Changing a helical minibinder against the nucleoid-associated protein BDZ31_001260

This site on the bacterial nucleoid-associated protein BDZ31_001260 mixes greasy and polar chemistry. One helix interleaves methionine, leucine and valine with glutamines, while another leads into a tail rich in glycine and leucine. A binder has to cover the hydrophobic surface without leaving buried polar groups short of partners.

Target sequence: MPQPNMQKMLKQVQRMQADMMAAQERLKDEVVEATAGGGMVTVKISGDLDVKSITIDPEAVDPEDVDMLQDTILVAVNEAIRSAQEMAERRLGSVTGGLGGPGGLGGLGLPGF

Starting binder, 74 residues with two helices facing the target: QGKGKKKKRKRRRKRRLKKVAKEIKKAMKKIKRLMKRFAKTGDIKEKIKLRSEIIKALSKLEKLLKEILKVEAQ

Folding the sequences together gives this model.
């Protein structure tokens, strides 16, 4: 005879799996952009910190001033990283409340998420 | 089938239930440790890695829960 406690725990585990997998998919699929130099450089980066592209507007580049281009790329990349970290924190963002909440591990020994 | 065979099957089932329950407790302890680390770390790369580990550990716990429910239903 199955125990009702174990069936409830199984359903909770399956829900937690689905929630964690959905959060993972959102991070991989969500991309932020950062631009610098008035649009000279655009960097796209995912929420799991995978740089997807760097785009440079050739009409905005002075070929005699590589230092300015390098500085502009650095600014765009650093801003892209900052923005991706903020997005990832929002998507993972119920960290303190979701993992340890009343419906989580404490309730049936497994945290909600 | 006599009393001896029914008693032997009941003992074997009880021993299997005890073994699976022990593995469930072990899996739950691991998940608890991983989730504590997940909550404490401020490193987003570590959080992403820990989430993958938690997903794997939850899959193991799911299999164990399905097994104990199947054995109990017999």
């Amino acid at each position: 005879m199955p125990q009702p406690n174990m069936q409830k725990m199984l359903k909770q585990v399956q829900r937690m799996q689905a929630d964690m997998m959905a959060a993972q998919e959102r991070l991989k699929d969500e991309v932020v952009e950062a631009t610098a130099g008035g649009g000279m450089v655009t960097v796209k980066i995912s929420g799991d910190l995978d740089v997807k592209s760097i785009t440079i507007d050739p009409e905005a580049v002075d070929p005699e001033d590589v230092d300015m281009l390098q500085d502009t790329i650095l600014v765009a990349v650093n801003e892209a990283i900052r923005s991706a970290q903020e997005m990832a924190e929002r998507r993972l963002g119920s960290v303190t409340g979701g993992l340890g909440g009343p419906g989580g591990l404490g309730g049936l020994g497994l945290p909600g998420f | 089938q006599g009393k001896g065979k029914k008693k032997k099957r009941k003992r074997r089932r009880k021993r299997r239930l005890k073994k699976v329950a022990k593995e469930i407790k072990k899996a739950m302890k691991k998940i608890k440790r991983l989730m504590k680390r997940f909550a404490k770390t401020g490193d987003i790369k570590e959080k992403i890695k820990l989430r993958s580990e938690i997903i794997k550990a939850l899959s193991k716990l799911e299999k164990l829960l399905k097994e104990i429910l199947k054995v109990e239903a017999q």

All structures and outcomes here come from computation, with no assay behind them. Each mutant is compared with the current lead, initially the starting binder. Changes are always in the binder, and target residues are marked as such.

The first mutant combines Lys47Met, Leu58Phe and Glu62Asp, and is predicted to impair binding severely. In the lead, these second-helix residues lie against target Leu92, Val13 and Leu10 respectively, and Glu62 also hydrogen-bonds to target Gln14 and Gln17. Aspartate may fall short of those amides, or phenylalanine may crowd its neighbours, but the mutant cannot be placed reliably enough to tell.

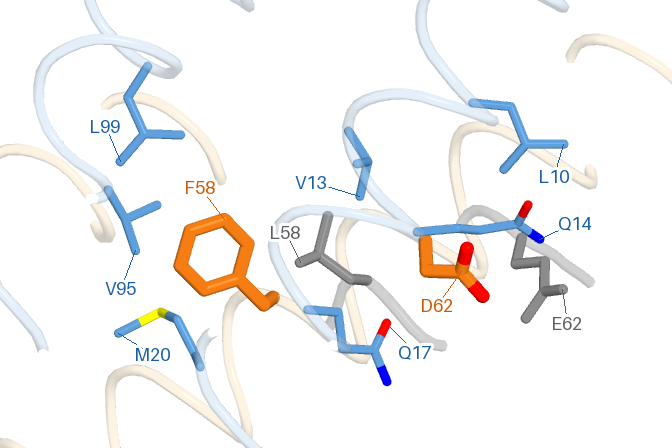
Leu58Phe and Glu62Asp near target Val13, Gln14 and Gln17, with old side chains gray, new ones orange and target residues blue. Dashes in these pictures mark polar contacts in a single prediction; the description keeps to bonds found in a majority of the models.

With Glu62Tyr, Leu69Ala and Glu72Leu, the modelled interface deteriorates sharply. Again there is no trustworthy pose. Tyrosine puts a bulky ring where glutamate met the glutamines, and alanine removes most of a side chain that covered target Pro2, Met6 and Gln7. Glu72 only grazed the target, so it probably matters least.

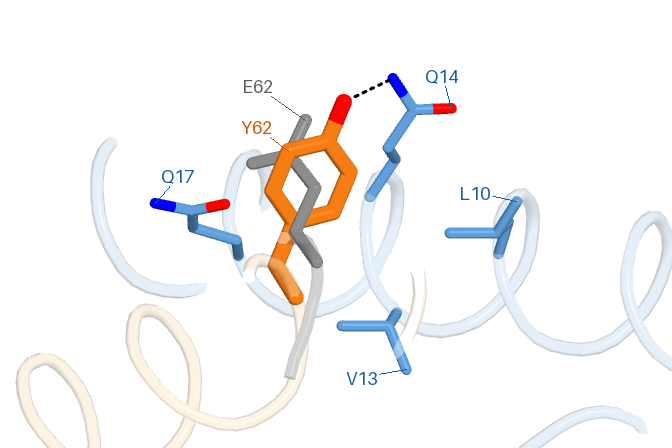
Glu62Tyr with target Leu10, Val13, Gln14 and Gln17.

A mutant carrying Ile48Gln, Leu61Trp and Glu62His is far less likely to bind, by the model. Ile48 was at the fringe, by target Asp48, while Leu61 rested on target Val13. Adjacent rings at 61 and 62 may be too bulky for this helix face, though the uncertain placement leaves that a guess.

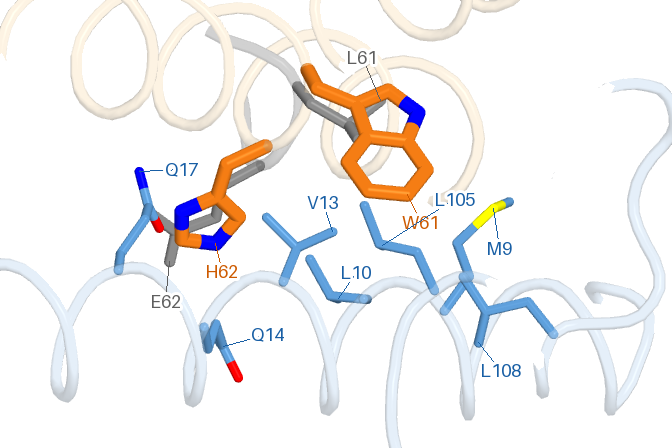
Glu62His and Leu61Trp near target Leu10, Val13, Gln14 and Gln17.

Met28Ile with Leu69Ile leaves predicted binding about where it was. On the first helix, Ile28 keeps target Leu110 and adds Met9. Ile69 holds target Met6 and Gln7, exchanging Pro2 for Leu10. These swaps preserve hydrophobic character, which may be why they are tolerated. The starting binder remains the lead.

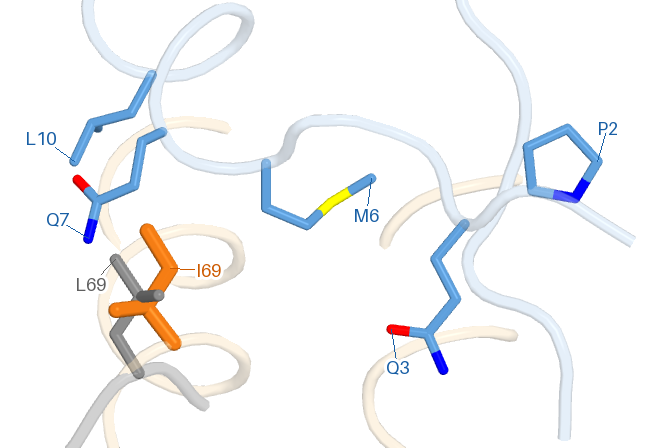
Leu69Ile beside target Pro2, Met6, Gln7 and Leu10.

Lys32Leu, Ala39Lys and Glu72Asp together make no appreciable difference to the modelled interface. Leu32 reaches target Leu105 and Phe113, where the lysine had no steady partner, while 39 stays off the target and 72 stays marginal. The extra hydrophobic contact brings no evident net gain, and the changes are set aside.

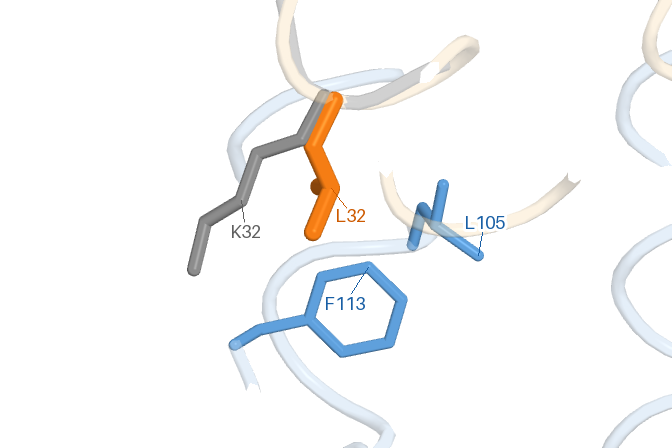
Lys32Leu with target Leu105 and Phe113.

The combination of Lys25Glu, Arg51Val and Ile68Tyr is predicted to improve binding. Val51 keeps the arginine's contacts with target Met20 and Leu92 but releases Gln24, which now hydrogen-bonds to binder Ser52. Tyr68 settles against target Met6, which isoleucine only brushed, and 25 has no steady contact either way. Removing a charge from between hydrophobic residues plausibly helps, although no change is tested alone. All three enter the current lead.

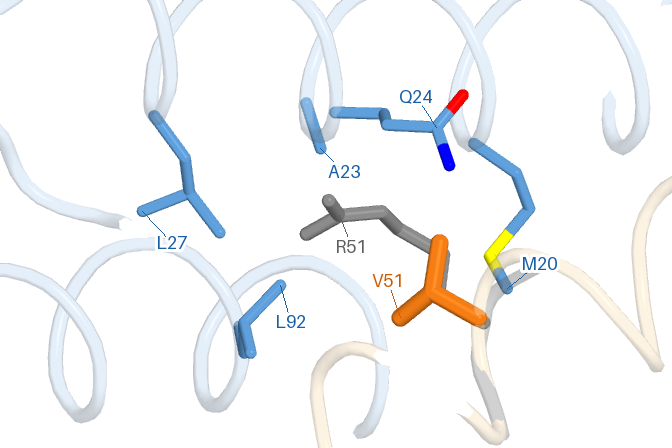
Arg51Val among target Met20, Gln24 and Leu92.

Adding Ile44Met, Ser59Gly and Glu62Ile, the modelled interface improves. Ile62 gives up the glutamate's hydrogen bond to target Gln14 but lies across Leu10, Val13, Gln14 and Gln17, suggesting that a nonpolar side chain of the right shape can replace that bond. Met44 covers target Gln85, Ala88 and Glu89 as isoleucine did, and 59 remains peripheral. Binder Ile55 also gains a backbone hydrogen bond with target Gln17. This mutant becomes the current lead.

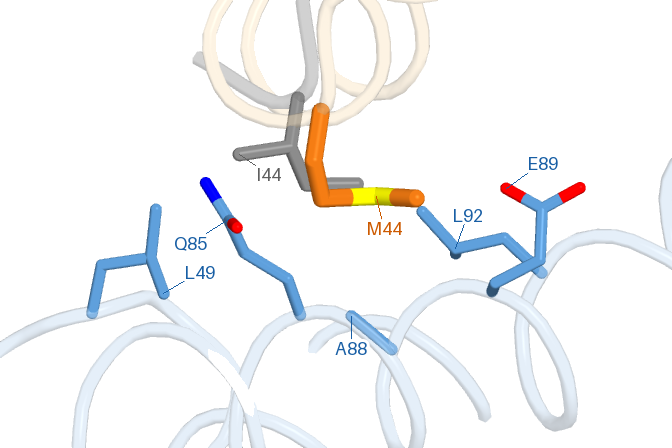
Ile44Met near target Gln85, Ala88 and Glu89.

Met28Gln, Ile62Val and Leu65Asn are predicted to impair binding heavily. The binder adopts a different pose: 28 leaves target Leu110 and Phe113, 62 shifts to Met6 and Gln7, and 65 trades Met9, Leu10 and Val13 for Pro2. Making two hydrophobic contacts polar while trimming a third probably removes what held the helices in register.

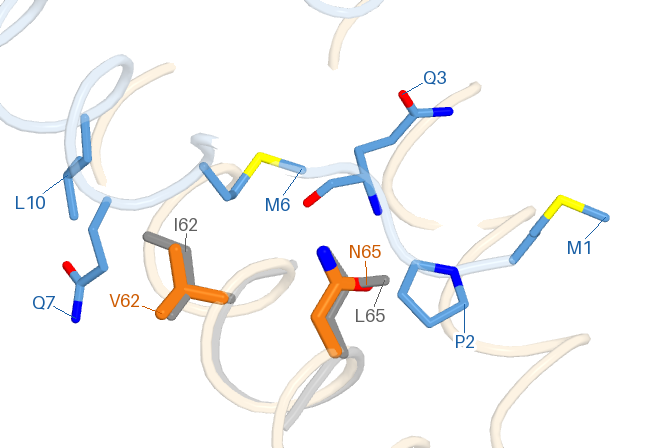
Ile62Val and Leu65Asn near target Pro2, Met6 and Gln7, with the old binder superposed on the new pose.

With Met28Ile, Lys32Leu and Met44Gln, the binder is less likely to bind, by the model. Ile28 loses target Phe113. Leu32 moves to target Leu105, abandoning Phe113 and the lysine's hydrogen bond to the Gly112 backbone. Gln44 retains only target Gln85. The first two changes were tolerated earlier, which casts suspicion on the polar glutamine, but that was in a different background.

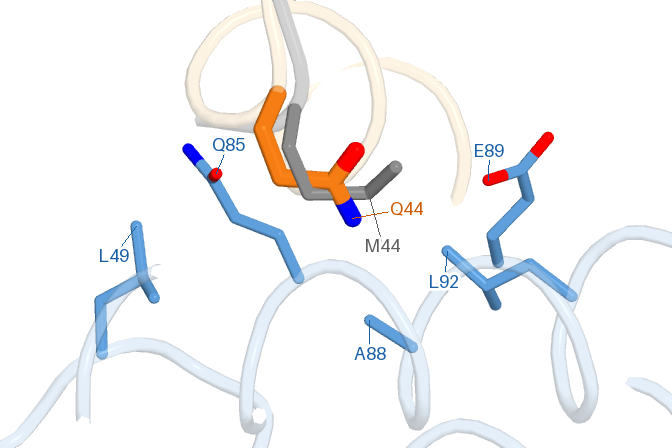
Met44Gln near target Gln85, Ala88 and Glu89.

The modelled interface deteriorates with Lys47Phe and Ile55Gln. Phe47 touches target Ala88, Glu89 and Leu92 but cannot make the lysine's salt bridge to Glu89. Gln55 hydrogen-bonds to target Gln24, yet loses Met21 and the backbone bond with Gln17. The new contacts apparently fail to repay the old ones.

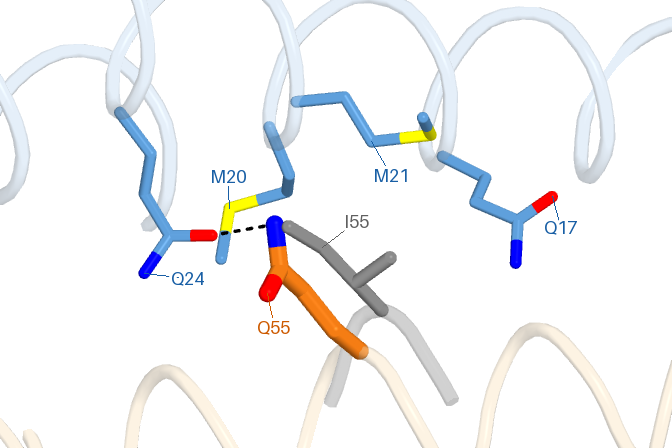
Ile55Gln with target Gln17, Met20, Met21 and Gln24.

Leu61Asn and Leu69Val have little net effect on predicted binding. Asn61 largely withdraws from target Val13, and Val69 keeps Met6 and Gln7 while losing Leu10. Both positions therefore seem to have some room for smaller side chains. The current lead stands.

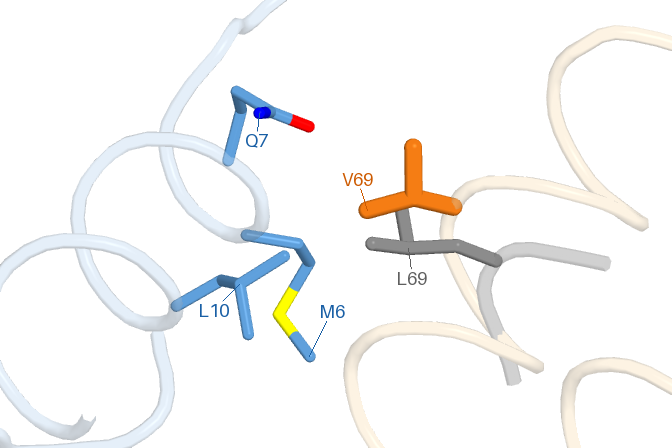
Leu69Val beside target Met6, Gln7 and Leu10.

Phe38Tyr with Lys40Ala is more likely to bind, by the model. Tyr38 sits against target Leu92 and Thr96 just as phenylalanine did, and 40 has no steady contact before or after. Elsewhere, binder Leu58 shifts from target Val13 toward Leu99 and Leu105. The changed residues' own contacts do not explain the gain. Both changes join the current lead.

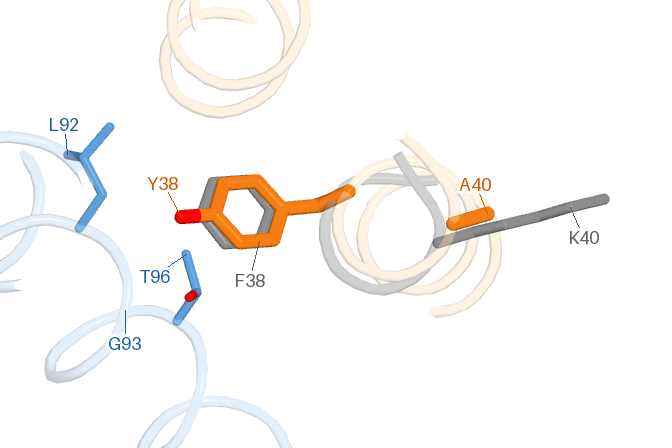
Phe38Tyr and Lys40Ala, with target Leu92, Gly93 and Thr96.

Lys29Asp and Ile55Lys are predicted to impair binding. Asp29 loses the lysine's contact with target Gly112. Lys55 keeps the isoleucine's partners and adds a hydrogen bond to target Gln24, but binder Ser52 loses its own bond to that residue. Placing a charge beside target Met20 and Met21 may carry a desolvation cost that the exchange does not cover.

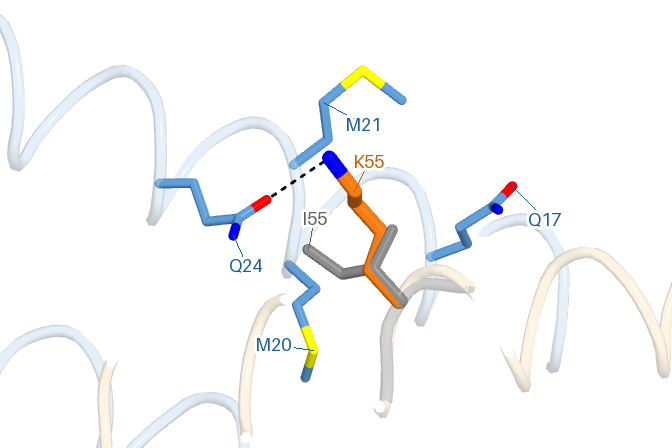
Ile55Lys with target Gln17, Met20, Met21 and Gln24.

Under Glu25Ala, Lys29Tyr and Leu65Asn, the modelled interface deteriorates badly. The pose changes, with 25 and 29 releasing target Pro111 and Gly112, and 65 moving from target Leu10 and Val13 to Met6. Both mutants containing Asn65 are displaced, which suggests that this hydrophobic contact sets the register, although other changes accompany it each time.

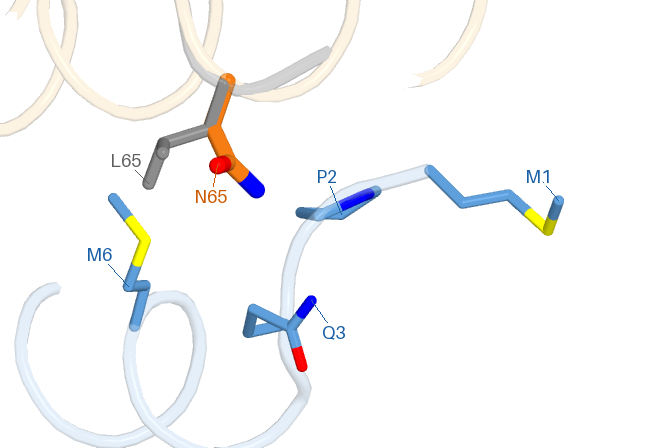
Leu65Asn near target Pro2, Gln3 and Met6, with the old binder overlaid on the new pose.

Ile55Met plus Leu58Tyr is much less likely to bind, by the model. Met55 loses target Gln24. Tyr58 spreads onto target Val13, Met16 and Met20 while losing Leu105, and binder Lys47 loses its salt bridge. The contacts alone hardly account for so large a drop. A ring may be too big here, which would also fit the earlier Phe58 mutant.

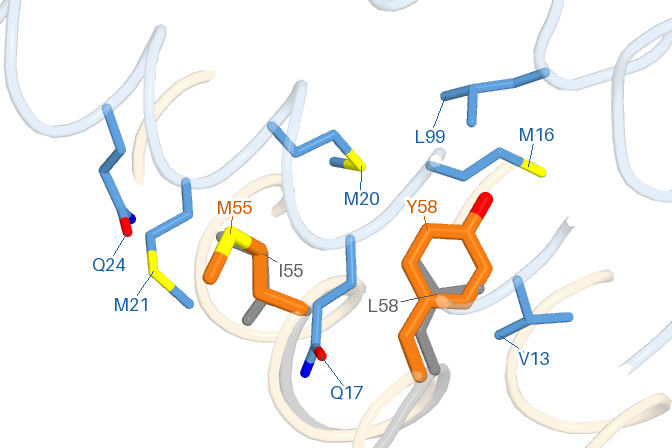
Leu58Tyr and Ile55Met among target Val13, Met16, Gln17, Met20 and Leu99.

Pairing Lys47Ser with Ser52Thr is predicted to impair binding. Thr52 preserves the hydrogen bond to target Gln24, whereas the short, neutral Ser47 makes no steady contact. The lost salt bridge to target Glu89 is the likelier cause, consistent with the Phe47 mutant, though nearby contacts with target Asp48 and Leu49 also loosen.

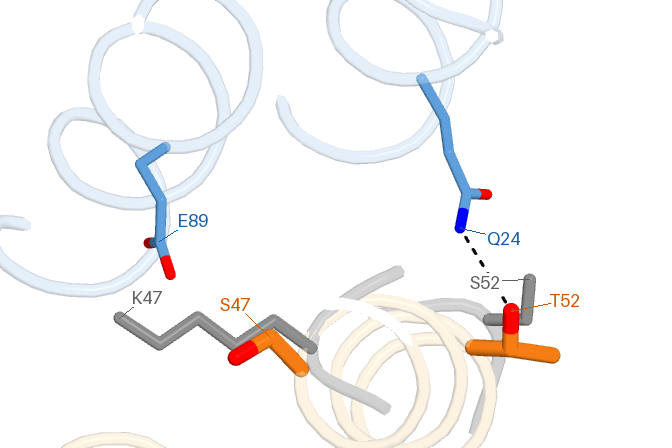
Ser52Thr and Lys47Ser with target Gln24 and Glu89.

With Tyr38Leu, Leu58Gln and Leu65His, the modelled interface deteriorates. Leu38 keeps target Thr96 but loses Leu92. Gln58 retains target Gln17 and gives up Leu99 and Leu105, while His65 slides from target Val13 toward Met6 and Met9. Binder Met28 and Ile31 also lose target Leu105, so the hydrophobic cluster around the tail seems to come apart.

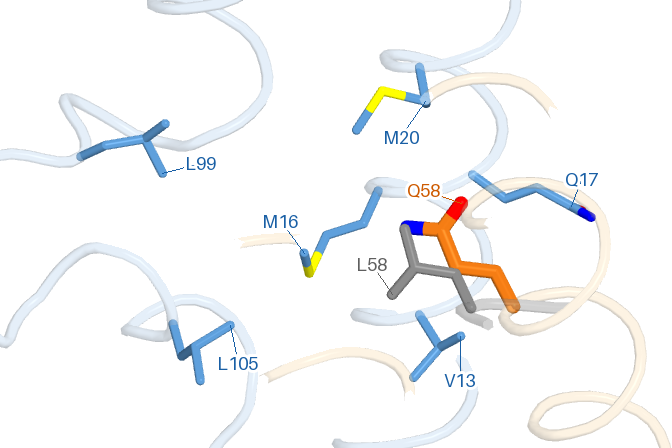
Leu58Gln near target Gln17, Leu99 and Leu105.

The best design overall carries Lys25Glu, Phe38Tyr, Lys40Ala, Ile44Met, Arg51Val, Ser59Gly, Glu62Ile and Ile68Tyr. It is predicted to bind far better than the starting binder, and its interface is modelled with confidence.

Final sequence: QGKGKKKKRKRRRKRRLKKVAKEIEKAMKKIKRLMKRYAATGDMKEKIKLVSEIIKALGKLIKLLKEYLKVEAQ

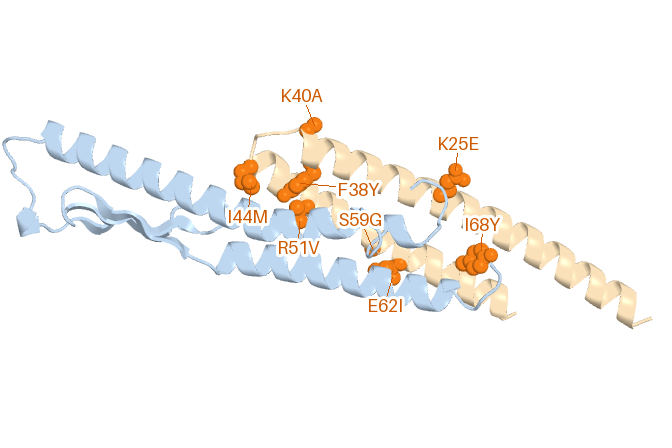
The final complex, with the target pale blue, the binder pale orange and side chains that differ from the start as orange spheres.

Since changes always come in groups, preferences at single positions remain inferences. The predictions favor an aliphatic stripe along the binder's second helix: Val51 between target Met20 and Leu92, Ile55 against Met20 and Met21, Leu58 toward Leu99 and Leu105, and Ile62 and Leu65 over Leu10 and Val13. Binder Met44 lies across target Ala88, and Tyr68 meets Met6. On the first helix, Met28, Ile31 and Met35 gather the target's hydrophobic tail, and an aromatic ring at 38 covers target Leu92 and Thr96. The favored polar contacts are binder Lys47 with target Glu89 and a small hydroxyl side chain at 52 with target Gln24.

Binder position 69 tolerates isoleucine or valine, and 61 tolerates asparagine. The predictions argue against rings at 58, 61 or 62, against polar or charged side chains at 28, 44, 55, 58 or 65, and against giving up the lysine at 47. Across this site, they favor closely fitted hydrophobic side chains over added bulk or an extra hydrogen bond.